In silico affinity maturation of a nanobody against a putative pre-16S rRNA nuclease

The target is a putative pre-16S rRNA nuclease from Gammaproteobacteria, and the sequence shown may be one domain of it. The binder is a nanobody of 118 residues, whose three variable loops, CDR1, CDR2 and CDR3, are the usual places for contact. Both chains are numbered sequentially from their first residue. The structures and binding effects described here were all computed; none was measured.

Target sequence: MSDTYLGFDAGAKRLGIAVGEAITGHARALSVLDCDQGIPDWPALESLIREWRPRALIVGIPRHADGSASHSTRLAERFAGELARRTGCSVHRIDEHLSSHEARSELRGRGHPAKVIDAEAARIILETWLSEQSP

Starting nanobody: QVQLVQSGGGLVQAGGSLRLSCAASVRIFRISIMGWYRQAPGKQRELVADIFSGGITNYADSGKGRFTISRDNAKNTVYLQMNRLKPEDTAVYYCHAIWLRRGLEEAWGQGTQVTVSS

The modelling did not settle on a trustworthy placement for the starting design, so its contacts cannot be described. It served as the first template. In every trial, substitutions were made in the current template, and the variant replaced it only if it was predicted to bind better.

Trial 1. The substitutions were R30L and S32G in CDR1 and G103I in CDR3. The modelled interaction got weaker, and the starting design remained the template. R30L removed a positive charge, S32G removed a small polar group, and G103I put a bulky greasy side chain where there had been none. Neither the template nor the variant had a reliable placement, so the contacts do not explain the result.

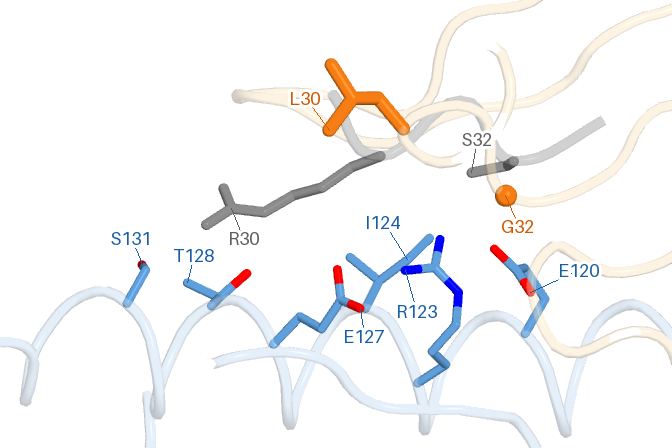
R30L and S32G, with the old side chains in gray, the new ones in orange and target residues, including E120, R123 and E127, in blue. The close-ups each come from a single predicted structure, whose polar contacts are dashed; a bond that most other predictions lack is treated as absent in the text.

Trial 2. F29S and R30S in CDR1 were combined with G103V in CDR3. This variant came out ahead in the prediction and became the new template. S29 had no steady contact with the target, S30 lay lightly against the target's R123, and V103 lightly touched A103. One possible reason is that replacing R30 took a positive charge away from the like-charged R123. The three changes were made together, so none can be credited alone.

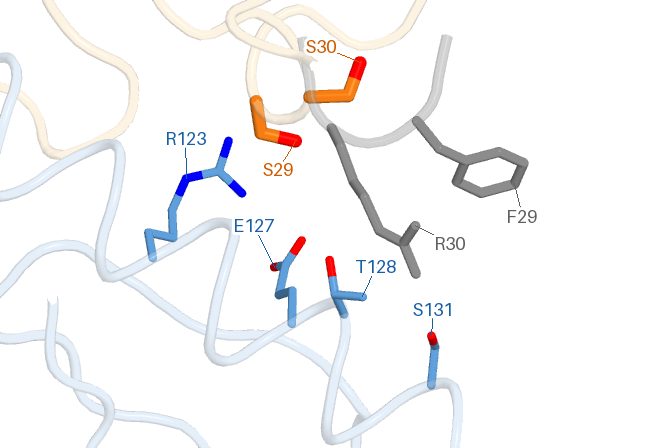
F29S and R30S, shown with target residues R123, E127, T128 and S131.

Trial 3. S30R restored the arginine in CDR1, and E105K reversed a charge in CDR3. The modelled interaction became much weaker, so the template was kept. In the template, S30 lightly touched R123 and E105 had no steady contact with the target. The variant had no dependable placement, so its new contacts are unknown. Bringing a positive charge back near R123 may have hurt, though E105K could also have contributed.

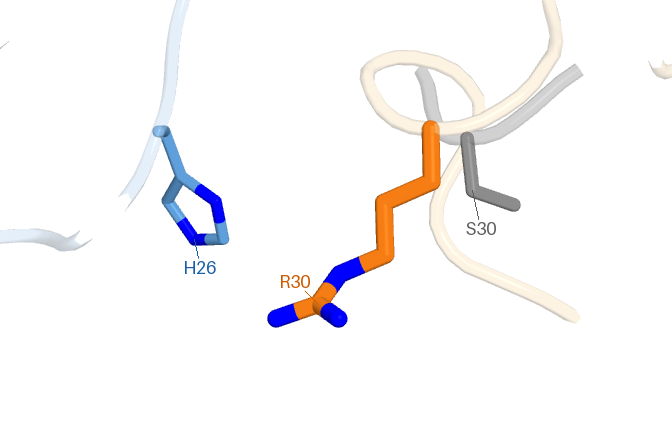
S30R, shown with target residue H26.

Trial 4. The substitutions were S53D in CDR2, with I98L and R102Y in CDR3. The variant fell far behind in the prediction, and the template stayed. S53 had hydrogen-bonded to E120 and R123, and I98 had packed against L107. R102 had packed against H97 and hydrogen-bonded to it, while its backbone hydrogen-bonded to S99. No reliable placement emerged for the variant. Setting an acidic D53 near E120 may have caused repulsion, but the three effects cannot be separated.

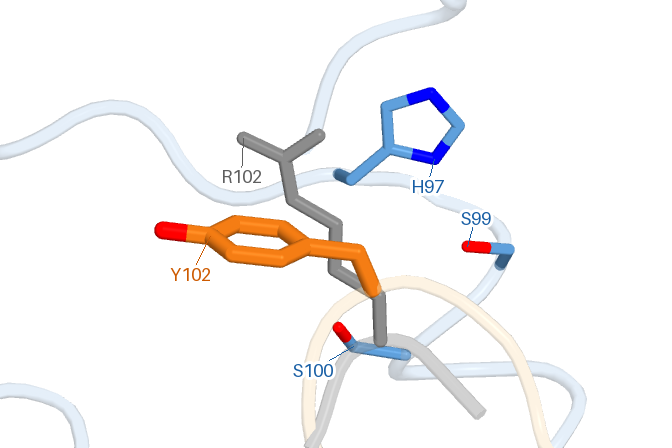
R102Y, shown with target residues H97, S99 and S100.

Trial 5. S53T and I56Y changed CDR2, and L104M changed CDR3. The predicted binding was much weaker, and the template was retained. S53 had been hydrogen-bonded to E120 and R123, I56 had rested on V116, and L104 had packed among A103, E106 and L107. T53 kept a hydroxyl but added bulk, which may have suited a close-fitting site poorly. The variant's own contacts could not be read with confidence.

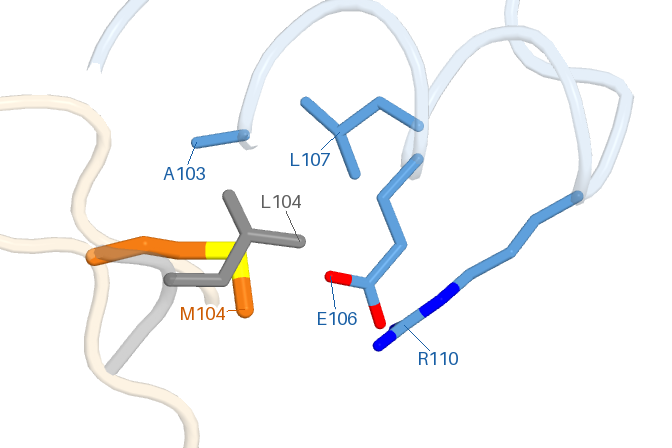
L104M, laid onto the earlier design's pose, with target residues A103, E106, L107 and R110.

Trial 6. The trial joined S30A in CDR1, S53L in CDR2 and L100V in CDR3. The variant came out far behind in the prediction, leaving the template unchanged. The template's L100 had packed against A103, R104, L107, E120 and I124, a broad contact for one side chain. S53 had supplied hydrogen bonds to E120 and R123, and S30 a light touch on R123. L53 could not make the side-chain hydrogen bonds of a serine, which may be part of the reason.

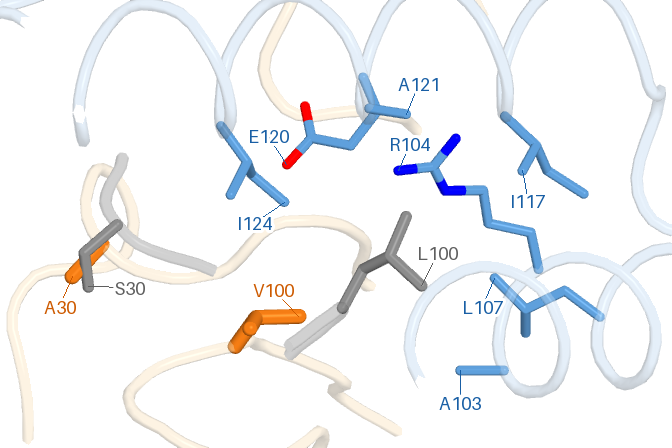
S30A and L100V, laid onto the earlier design's pose, with target residues including A103, L107, E120 and I124.

Trial 7. Three CDR3 residues changed: I98T, L100A and R102K. The modelled interaction got much weaker, and the template carried on. I98 had packed on L107, L100 had covered the patch from A103 to I124, and R102 had engaged H97 and S99. Both I98T and L100A reduced greasy surface, a likely handicap beside L107. K102 kept the positive charge of R102, so charge alone did not rescue this combination.

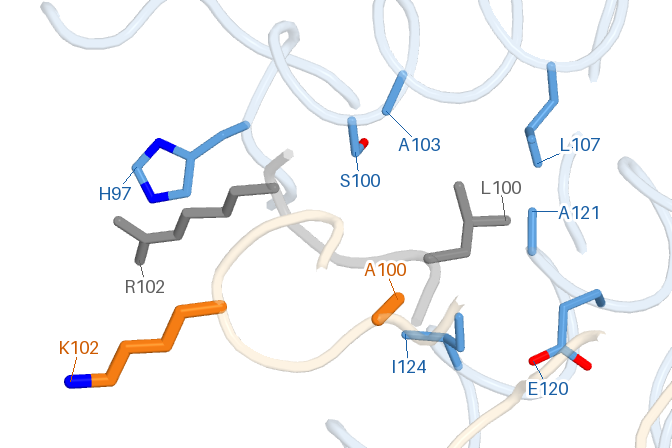
L100A and R102K, laid onto the earlier design's pose, with target residues including H97, A103, L107 and I124.

Trial 8. I98W and L104I were introduced together in CDR3. The prediction put this variant far behind, and the template was not replaced. I98 had packed against L107, while L104 had sat against A103, E106 and L107. Both new side chains were still largely hydrophobic, so greasiness by itself was evidently not enough; shape and size may matter here too. Without a dependable placement, the new fit could not be inspected.

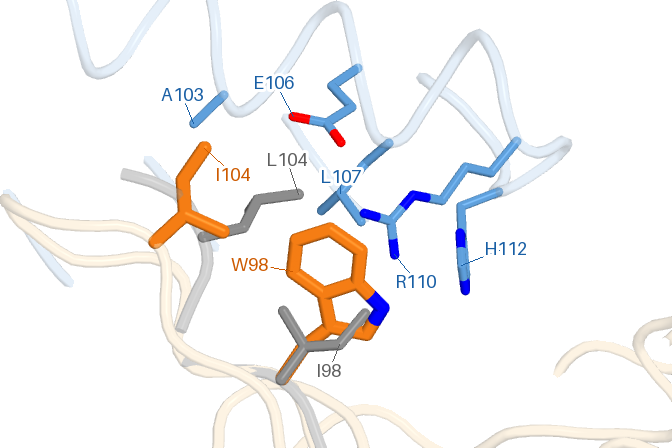
I98W and L104I, laid onto the earlier design's pose, with target residues including A103, E106, L107 and H112.

Trial 9. This pair consisted of R102Y and L104A, both in CDR3. Predicted binding dropped sharply, and the template held its place. R102 had hydrogen-bonded to H97 and packed on it, with a backbone hydrogen bond to S99; L104 had packed on A103, E106 and L107. A104 offered much less surface for that packing, a plausible source of loss. Y102 could still have stacked on a histidine in principle, but no reliable placement showed whether it did.

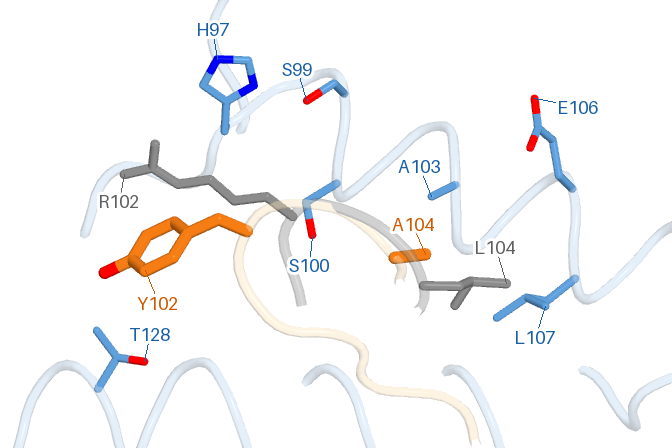
R102Y and L104A, shown with target residues including H97, S99, A103 and L107.

Trial 10. One substitution fell in each loop: S32T in CDR1, S53V in CDR2 and L104Q in CDR3. The variant was predicted to bind far more weakly, and the template remained. S32 had packed against E120 and hydrogen-bonded to it, S53 had bonded to E120 and R123, and L104 had packed near L107. Q104 put a polar group where a greasy one had been, which probably suited A103 and L107 less well. The shares of the three changes are unknown.

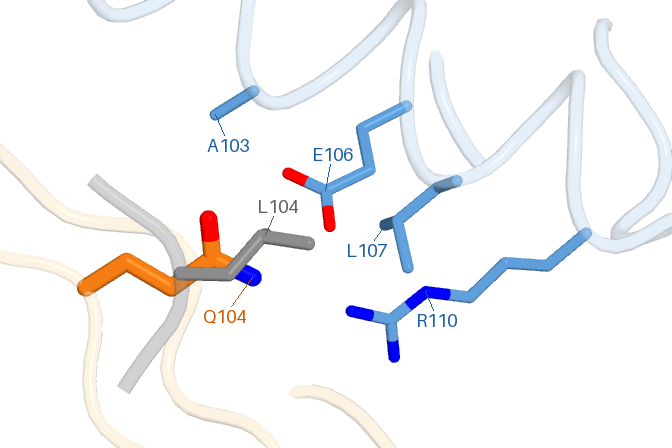
L104Q, laid onto the earlier design's pose, with target residues A103, E106, L107 and R110.

Trial 11. S32K in CDR1, I56V in CDR2 and R102N in CDR3 were tried together. The modelled interaction weakened greatly, so the template was kept. S32 had contacted E120, I56 had packed on V116, and R102 had held H97 and S99. K32 might have been expected to attract the acidic E120, yet the combination still failed to keep a reliable placement. N102 was shorter and uncharged, so it may have lost R102's reach to H97.

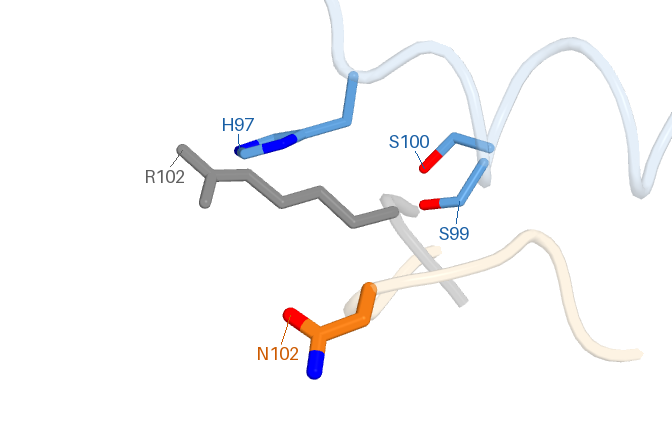
R102N, shown with target residues H97, S99 and S100.

Trial 12. The changes were S32D in CDR1, with I98F and R102F in CDR3. The variant trailed the template by a wide margin in the prediction and was not adopted. The template's S32 had hydrogen-bonded to E120, I98 had packed on L107, and R102 had contacted H97 and S99. D32 would have brought one negative charge towards another at E120, a likely penalty. The variant's placement was again too uncertain to reveal what F98 and F102 touched.

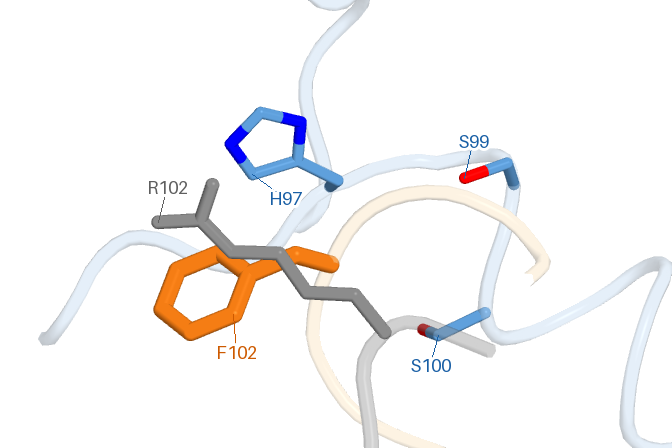
R102F, shown with target residues H97, S99 and S100.

Trial 13. S53G in CDR2 was combined with L100K and L104M in CDR3. Predicted binding became much weaker, and the template stayed in use. S53 had hydrogen-bonded to E120 and R123, L100 had packed on A103, R104, L107, E120 and I124, and L104 had packed nearby. K100 brought a charge into a largely greasy contact and close to the positive R104, which probably counted against it. G53 also had no side chain with which to hydrogen-bond.

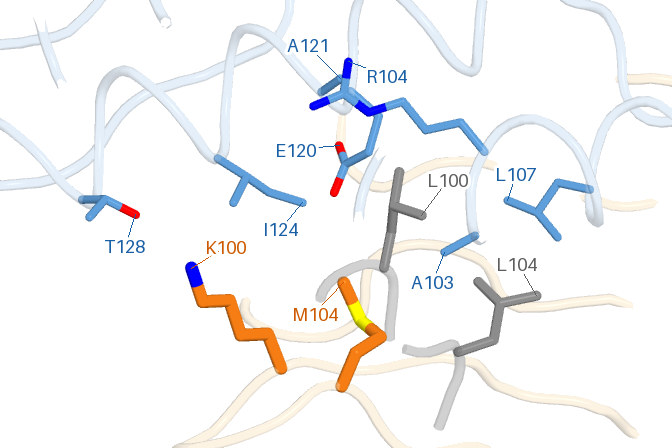
L100K and L104M, laid onto the earlier design's pose, with target residues including A103, R104, L107 and E120.

Trial 14. F52Y in CDR2 was paired with R101G in CDR3. The modelled interaction got much stronger, and this variant became the new template. F52 had packed on V116, I117 and E120; Y52 instead packed on H112 and V116 and hydrogen-bonded to H112. R101 had only brushed S100 and A103, and G101 did the same. I56 lost its packing on V116. The tyrosine's added hydroxyl, able to hydrogen-bond while the ring still packed, may explain the gain, but R101G was not tested separately.

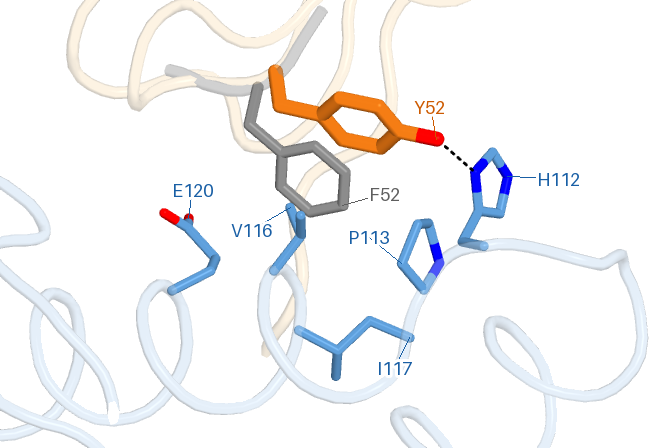
F52Y, shown with target residues H112, P113, V116, I117 and E120.

Trial 15. D50S and S53L both altered CDR2. The variant came out far behind in the prediction, so the template from trial 14 was kept. S50 touched H112 as lightly as D50 had, but S53's hydrogen bond to E120 gave way to light contact between L53 and E120 and R123. The nanobody also shifted on the target, losing R27's packing on H26, S30's backbone hydrogen bond to R123 and S32's hydrogen bond to E120. Replacing a polar side chain with a greasy one beside charged residues may have prompted this.

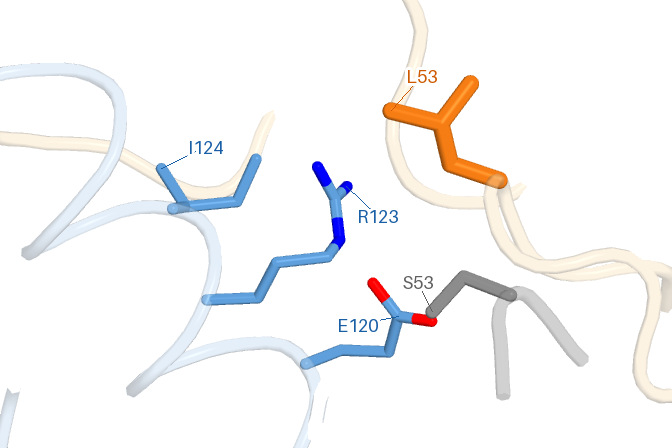
S53L, shown with target residues E120, R123 and I124.

The best design overall was the variant from trial 14, which carried F29S, R30S, F52Y, R101G and G103V. It was predicted to bind far better than the starting design, through an interface modelled with moderate confidence.

Final nanobody: QVQLVQSGGGLVQAGGSLRLSCAASVRISSISIMGWYRQAPGKQRELVADIYSGGITNYADSGKGRFTISRDNAKNTVYLQMNRLKPEDTAVYYCHAIWLGRVLEEAWGQGTQVTVSS

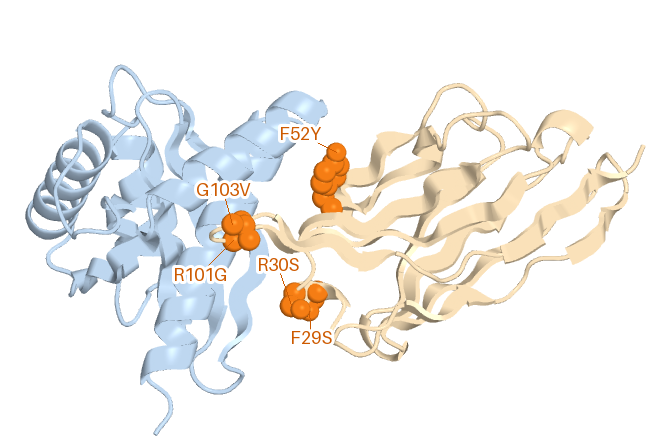
The whole final complex, with the target in pale blue, the binder in pale orange and the side chains that differ from the start as orange spheres.

What this target wants from a binder, as far as the predictions show, is a greasy CDR3 core framed by polar contacts. In the final model, I98, L100 and L104 pack around the target's A103, L107 and I124. The predictions favor keeping isoleucine at 98 and leucine at 100 and 104: smaller, polar, charged and even other greasy replacements all fell behind, though always in combinations.

R102 packs on H97, and its backbone hydrogen-bonds to S99. Arginine is the favored choice there, since tyrosine, lysine, asparagine and phenylalanine all appeared in weaker variants, again never alone. Near E120, small polar serines are favored at 32 and 53. Acidic, greasy or bulkier replacements are best avoided, with the same caution about mixed changes. At 30, serine is favored over arginine, which would sit near the positive R123.

At 52, the predictions favor tyrosine, an aromatic side chain that can also hydrogen-bond to H112. Opposite charges help frame the model, with R27 pairing with E127 and E106 with R110; neither binder residue was varied, so keeping both is a cautious choice rather than a tested rule. The contributions of F29S, R101G and G103V remain unresolved, and changing one residue at a time would be the clearest way to settle them.